Client: The target is an archaeal YhbY family RNA-binding protein, and the site mixes lysines and arginines with aromatic and aliphatic side chains. How does a minibinder accommodate so much positive charge beside greasy surface?

The target sequence is: MDKIKLKQHAKNLQPVLRIGKNGINENVVIEVEKLLKKRYIIKIKVLNNCPIEDIKQIIEFVLTKTGSELVSKVGNTFTIYRRKAKAK

The starting binder is: SELTAEEIIALYEYLLETNEEFLEFAEENAFQIVNAVAEALYDQAETEEENEEYSEMVFEFFEELLEKLA

The two are predicted to dock like this:
């Protein structure tokens, strides 16, 4: 899949979840799960007041905990999707 | 009166093949279209099995759409 095309399409998504001063925690996982139950692809924004500076750590946490996959990362936003396979 | 998951997919595929304005929209907004399809299908899912089946249909639609737009 062409990464330039993925980033282009991700630009037109609006963030549906913001990660701020509380960083990554179980509430973030709960909110991501709620969103992925209704949508295939979501964009998440990491706010400047987030205590975790390395967005890669945030991305890894979310992907691992929710079984989602990374579409793109642009600045302080990242876009993920989840294919709900029959078997784990 | 309500469209099936297969009929919803077919409607979006028909629009992408026949409606020039919709195709132009899709070239900038493929993720919005995939999310619209996903929302319509997931709203119909009453079991985990249906949810998994519809998710596979959304995945296939997504891959075909991106290939079409490549």
């Amino acid at each position: 899949m062409d990464k330039i095309k993925l980033k282009q399409h991700a630009k037109n998504l609006q963030p549906v979840l913001r990660i701020g001063k509380n960083g990554i925690n179980e509430n973030v996982v709960i909110e991501v799960e709620k969103l992925l139950k209704k949508r295939y692809i979501i964009k998440i924004k990491v706010l400047n007041n987030c205590p975790i500076e390395d967005i890669k750590q945030i991305i890894e946490f979310v992907l691992t905990k929710t079984g989602s996959e990374l579409v793109s990362k642009v600045g302080n936003t990242f876009t993920i999707y989840r294919r709900k396979a029959k078997a784990k | 009166s309500e469209l099936t998951a297969e009929e919803i997919i077919a409607l979006y595929e028909y629009l992408l093949e026949t409606n020039e304005e919709f195709l132009e929209f899709a070239e900038e907004n493929a993720f919005q279209i995939v999310n619209a399809v996903a929302e319509a299908l997931y709203d119909q899912a009453e079991t985990e099995e249906e949810n998994e089946e519809y998710s596979e249909m959304v995945f296939e639609f997504f891959e075909e759409l991106l290939e079409k737009l490549a």

Consultant: It begins by presenting its second and third helices. Binder Phe31 sits among target Leu6, His9, Ala10, Leu13, Ile41 and Val71, while several binder side chains gather around target Tyr40. Every structure and binding effect here is a model's computational judgment, not a measurement.

Client: What happens with Ala26→Glu, Gln32→Phe, Glu39→Tyr and Asn51→Asp together?

Consultant: The calculation strongly disfavors them and finds no reliable binding pose. Binder Gln32 originally hydrogen-bonds to the backbone of target Asn12, which a phenylalanine side chain cannot do, but no single mutation can be blamed.

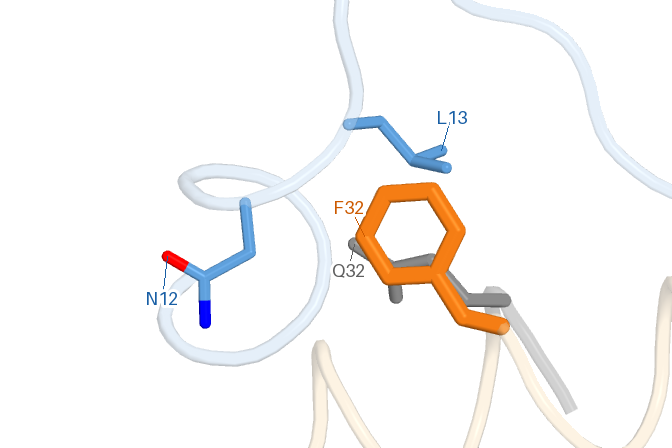
Gln32→Phe overlaid on the earlier pose near target Asn12 and Leu13, with the old side chain gray, the new one orange and target residues blue. These views use one predicted model apiece and draw its polar contacts as dashes; the description keeps to bonds found in a majority of the models.

Client: And Ala26→Gln, Asn35→Ile, Asn51→Trp and Glu52→Gly?

Consultant: A large predicted loss, again without a credible pose. Isoleucine lacks the amide that suits binder Asn35 to hydrogen bonding with the backbone of target Tyr40 and Ile41. Glycine may also weaken the third helix.

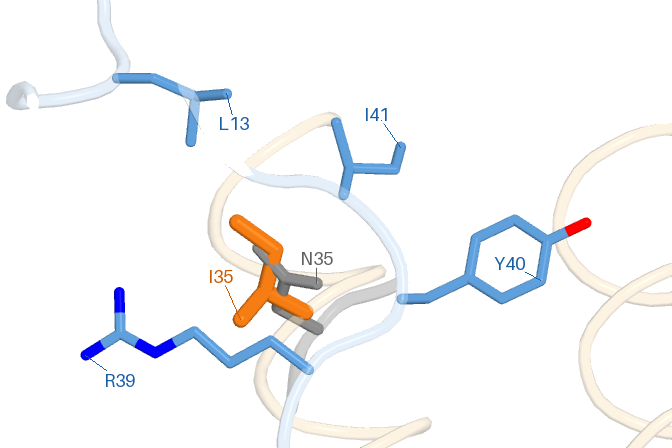
Asn35→Ile overlaid on the earlier pose beside target Tyr40 and Ile41.

Client: What about Ala70→Gln, at the binder's tip?

Consultant: It is predicted to be tolerated, with no real change. Alanine has no lasting contact, and glutamine only brushes target Met1 and Lys5. The starting design remains the current lead.

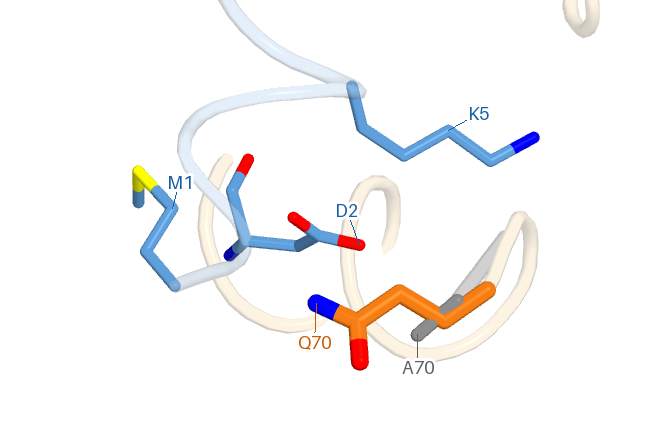
Ala70→Gln near target Met1 and Lys5.

Client: How does Ala38→Asp fare?

Consultant: It is expected to hurt, and the pose becomes uncertain. Binder Ala38, in the second helix, rests against target Tyr40. Burying a carboxylate there is probably costly, even with lysines nearby.

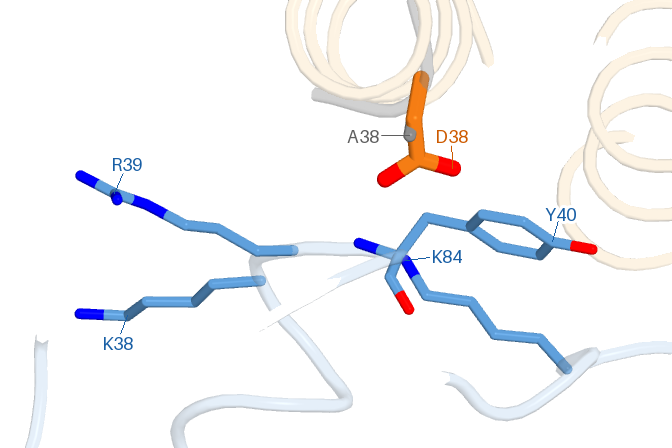
Ala38→Asp with target Lys38, Tyr40 and Lys84.

Client: What does Glu28→Lys do?

Consultant: It is favored by the calculation and becomes the current lead. Binder position 28 keeps its backbone hydrogen bond to target Asn12 but gives up the bond to target Gln8, and binder Ser55 loses its bond to target Lys84. These contacts do not explain the gain.

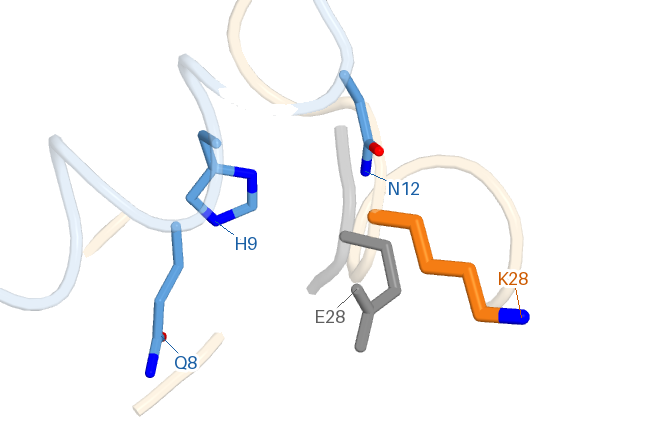
Glu28→Lys with target Gln8, His9 and Asn12.

Client: And adding Glu24→Ala, Phe25→Tyr, Phe31→Leu and Leu69→Ile?

Consultant: That variant is predicted to bind far better, so all four carry forward. Binder Leu31 keeps target His9, Ala10, Leu13 and Ile41 while letting go of Leu6 and Val71. Binder Ile69 settles against target His9 and makes a backbone hydrogen bond to target Lys5; positions 24 and 25 stay out of steady contact.

Elsewhere, binder Glu39 and Asp43 engage target Lys38 through a backbone hydrogen bond and a salt bridge, respectively, and binder Ser55 regains its bond. The smaller leucine may let the helices seat differently, but the credit belongs to the group.

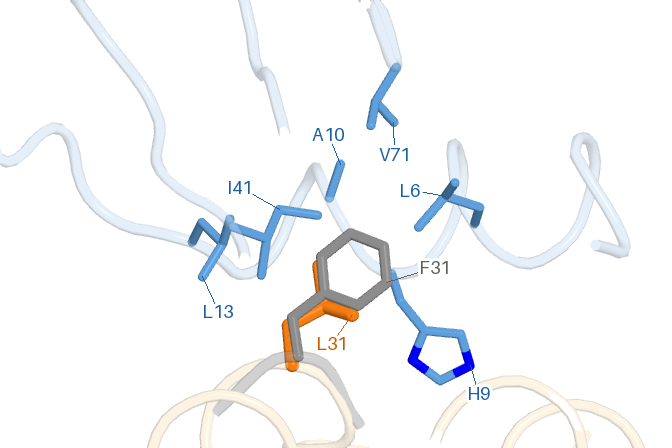
Phe31→Leu among target Leu6, His9, Ala10, Leu13, Ile41 and Val71.

Client: What is the call on Phe59→Glu?

Consultant: It is predicted to be severely damaging. In the third helix, binder Phe59 lies against target Met1, Tyr40 and Arg83. Glutamate hydrogen-bonds to Tyr40 and pairs with Arg83, but the Met1 contact disappears, as do the salt bridges of binder Asp43 and Glu56. The new polar contacts apparently cannot replace the ring's broad surface.

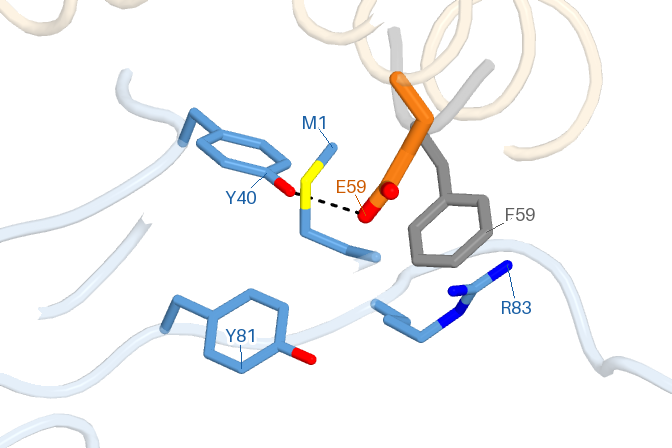
Phe59→Glu with target Met1, Tyr40 and Arg83.

Client: And Leu66→Trp, further along that helix?

Consultant: The calculation heavily disfavors it. Binder Leu66 touches target Met1 and makes a backbone hydrogen bond to target Lys5. Tryptophan spreads across Met1, Lys5, Leu6 and His9, but that bond goes, along with the links from binder Glu39 and Asp43 to target Lys38. Its bulk may shift the whole binder.

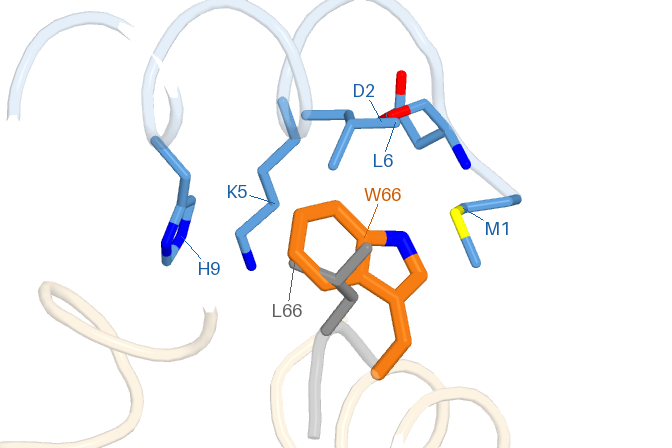
Leu66→Trp with target Met1, Lys5, Leu6 and His9.

Client: How about Glu39→Asp?

Consultant: A large predicted loss, leaving no dependable pose. Binder Glu39 bonds to target Lys38 backbone to backbone, so that contact does not explain it. Aspartate's poorer fit in helices is one possibility.

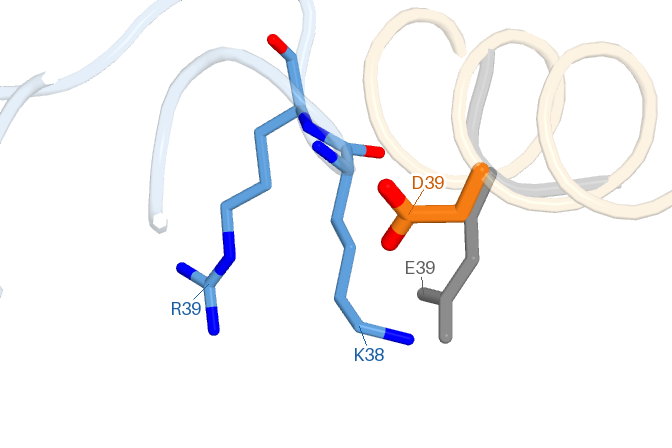
Glu39→Asp overlaid on the earlier pose near target Lys38 and Arg39.

Client: What does Ala70→Gln do in the current lead?

Consultant: Here it is predicted to be advantageous, and it is kept. Either residue makes a backbone hydrogen bond to target His9, while binder Asn35 gains packing against target Ile41. The cause is unclear, but the same mutation is neutral in the starting design, so context matters.

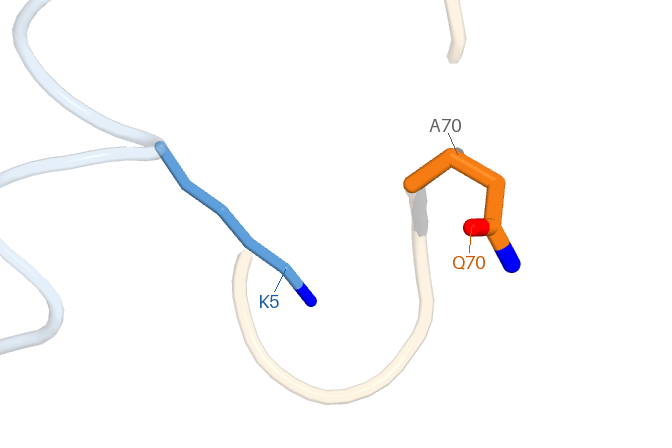
Ala70→Gln near target Lys5.

Client: And Asn51→Tyr?

Consultant: The prediction is essentially unchanged, so it is not adopted. In the third helix, binder Asn51 hydrogen-bonds to target Lys84; tyrosine instead leans on target Lys37 and Ala85. The exchange looks roughly even.

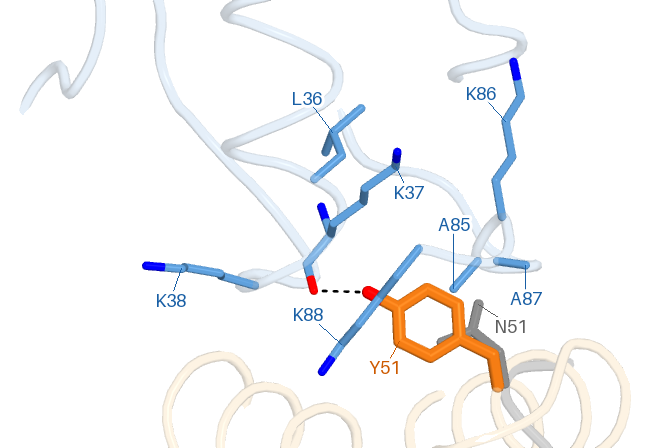
Asn51→Tyr with target Lys37 and Ala85.

Client: What about Ala30→Ser, Leu31→Thr, Asn51→Glu and Glu63→Asp?

Consultant: They are expected to hurt badly, and no convincing pose emerges. Binder Ala30 and Leu31 cover target His9 and its nonpolar neighbors, and binder Glu63 reaches the backbone of target Met1. Added hydroxyls and a shorter acid could each weaken those contacts.

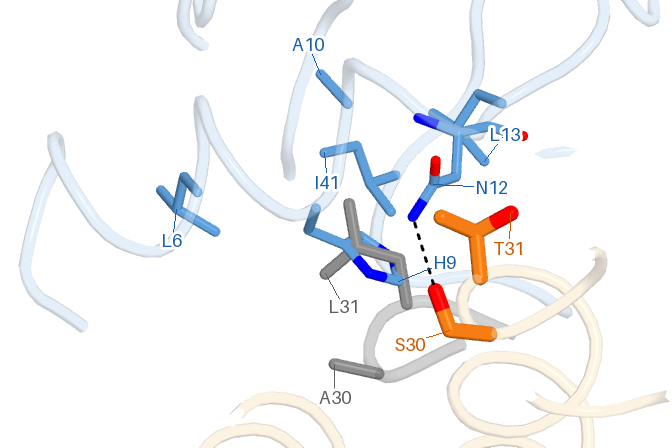
Leu31→Thr and Ala30→Ser with target His9, Ala10, Leu13 and Ile41.

Client: And Asn51→Asp with Phe62→Met?

Consultant: A predicted gain, making this the current lead. Binder Asp51 only grazes target Lys84, losing the hydrogen bond. Binder Met62 keeps target Met1 and Tyr40 but releases Leu6. Binder Leu66 moves from Met1 onto Leu6 and His9, and binder Phe59 reaches target Tyr81. Flexible methionine may let its neighbors settle, or aspartate may suit the positive surroundings; the two are not separated.

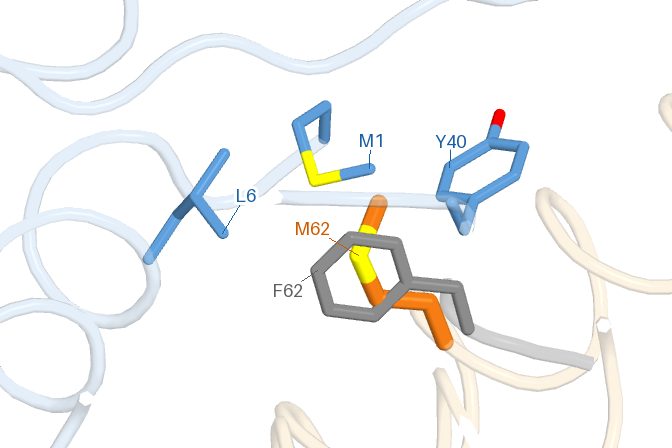
Phe62→Met with target Met1, Leu6 and Tyr40.

Client: How does Glu56→His come out?

Consultant: It is predicted to bind much worse. Binder Glu56 forms a salt bridge with target Arg83, whereas histidine finds no stable partner. Binder Glu63 and Gln70 also lose hydrogen bonds, suggesting that this charge pair helps position the third helix.

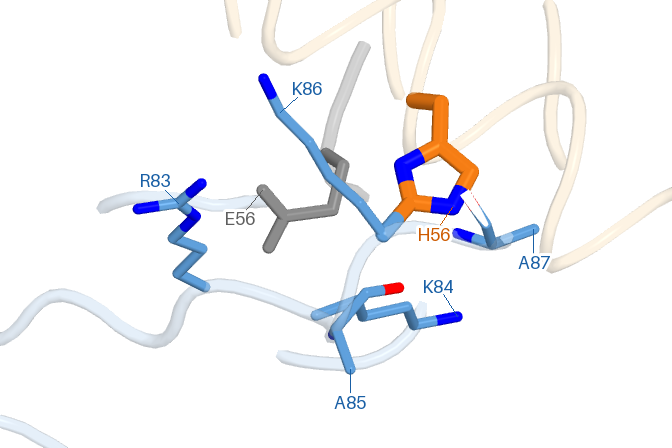
Glu56→His near target Arg83 and Lys84.

Client: What of Gln32→Asp, Glu52→Asp, Ser55→Met and Phe59→Glu?

Consultant: The set is disfavored by the calculation. Binder Met55 lies against target Arg83 and Lys84 but lacks serine's hydrogen bond. Binder Glu59 pairs with Arg83 while binder Glu56 loses that partner, and the ring's contacts with target Met1 and Tyr81 vanish. That echoes Phe59→Glu alone, though the other mutations may contribute.

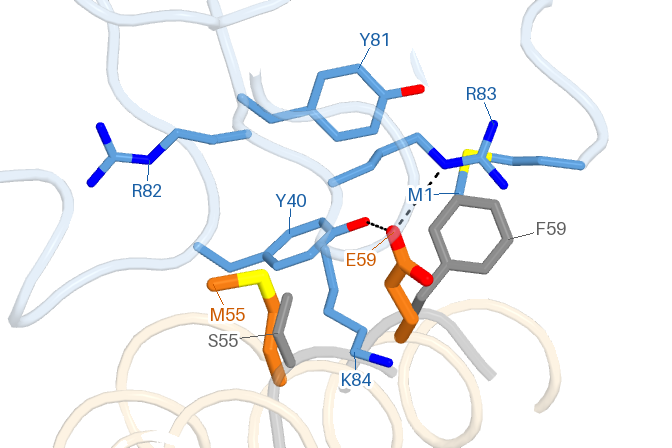
Phe59→Glu and Ser55→Met with target Tyr40, Arg83 and Lys84.

Client: And Glu52→Ala, Ser55→Phe, Leu66→Ile and Gln70→Phe?

Consultant: A steep predicted loss, with no trustworthy pose. Phenylalanine removes the hydroxyl that binder Ser55 offers the backbone of target Lys84, and isoleucine's branching may fit poorly where binder Leu66 meets target Leu6 and His9. Neither cause is isolated.

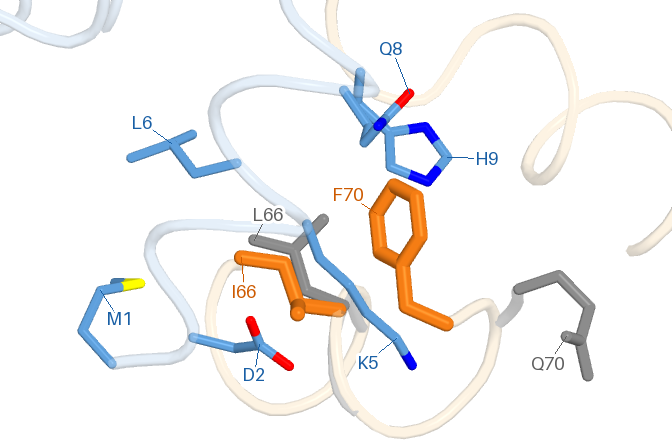
Leu66→Ile and Gln70→Phe overlaid on the earlier pose near target Lys5, Leu6 and His9.

Client: What about Val34→Ser, Glu52→Asn, Phe59→Asn and Leu66→Ile?

Consultant: These are predicted to be highly damaging, and the binder cannot be placed with confidence. Binder Val34 and Phe59 both contact target Tyr40, so making both polar plausibly strips away its nonpolar cover, though the accompanying mutations could matter too.

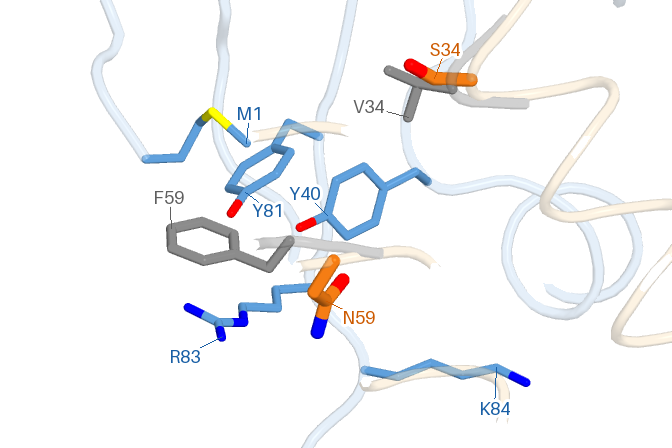
Phe59→Asn and Val34→Ser with target Met1, Tyr40, Tyr81 and Arg83.

Client: And Val34→Ala alone?

Consultant: It is predicted to be tolerated, without improvement, so valine stays. Alanine still touches target Tyr40 from the second helix, suggesting that a smaller nonpolar side chain suffices.

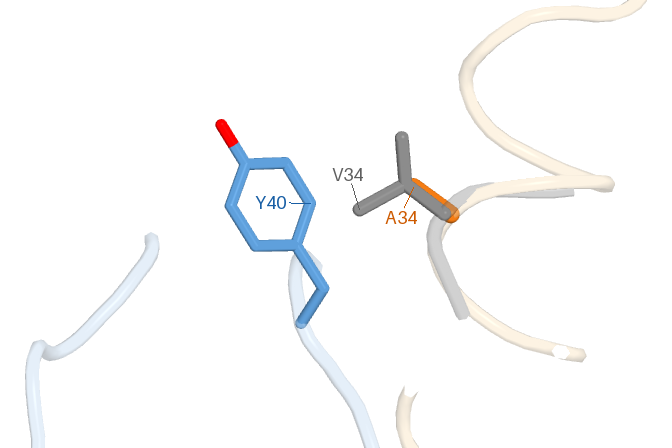
Val34→Ala beside target Tyr40.

Client: What happens with Phe59→Tyr?

Consultant: The calculation is indifferent, and phenylalanine stays. Tyrosine preserves the contacts with target Met1, Tyr40, Tyr81 and Arg83, consistent with the ring being what matters.

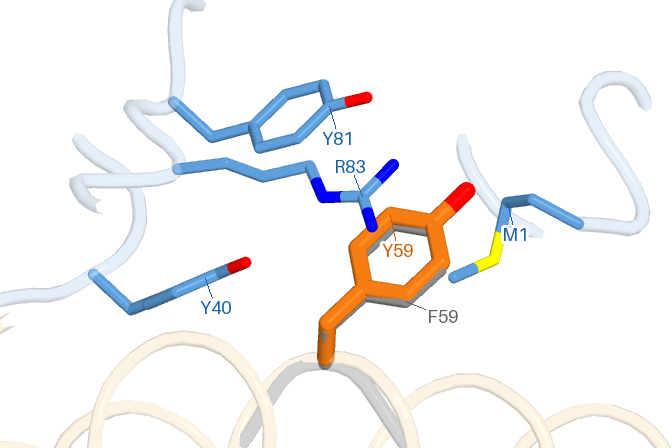
Phe59→Tyr with target Met1, Tyr40, Tyr81 and Arg83.

Client: Which design comes out best overall?

Consultant: The one carrying Glu24→Ala, Phe25→Tyr, Glu28→Lys, Phe31→Leu, Asn51→Asp, Phe62→Met, Leu69→Ile and Ala70→Gln. It is predicted to bind far better than the start, with a confidently modelled interface.

Its sequence is: SELTAEEIIALYEYLLETNEEFLAYAEKNALQIVNAVAEALYDQAETEEEDEEYSEMVFEFMEELLEKIQ

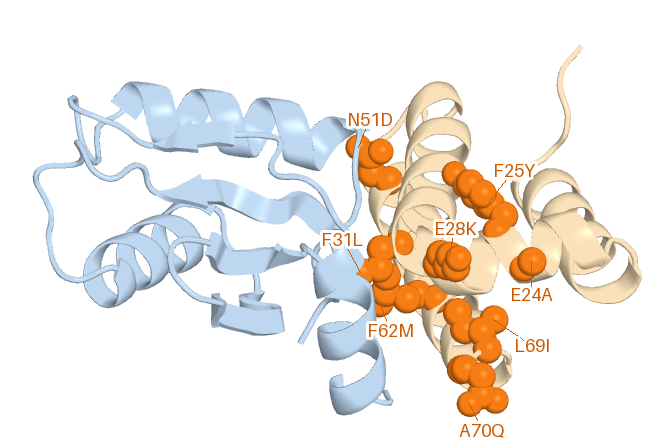
The final complex, with the target pale blue, the binder pale orange and side chains that differ from the start as orange spheres.

Client: So what does this target want from a binder?

Consultant: The predictions favor nonpolar cover for target Tyr40: small side chains at binder positions 34 and 38, an aromatic ring at 59 and, in the best design, methionine at 62. Around target Leu6 and His9, they favor moderately sized side chains such as binder Leu31, Leu66 and Ile69, although positions 31 and 69 improve only as part of a group.

The favored polar contacts are specific. Binder Asn35 and Ser55 hydrogen-bond to target backbone, while binder Asp43 and Glu56 pair with target Lys38 and Arg83. Binder position 51 is more permissive.

The calculations argue against acids at binder positions 38 and 59, tryptophan at 66, shortening Glu39 to aspartate and replacing Glu56 with histidine. Even on this positive surface, they favor keeping acids opposite accessible lysines and arginines, and leaving the packing around target Tyr40 nonpolar.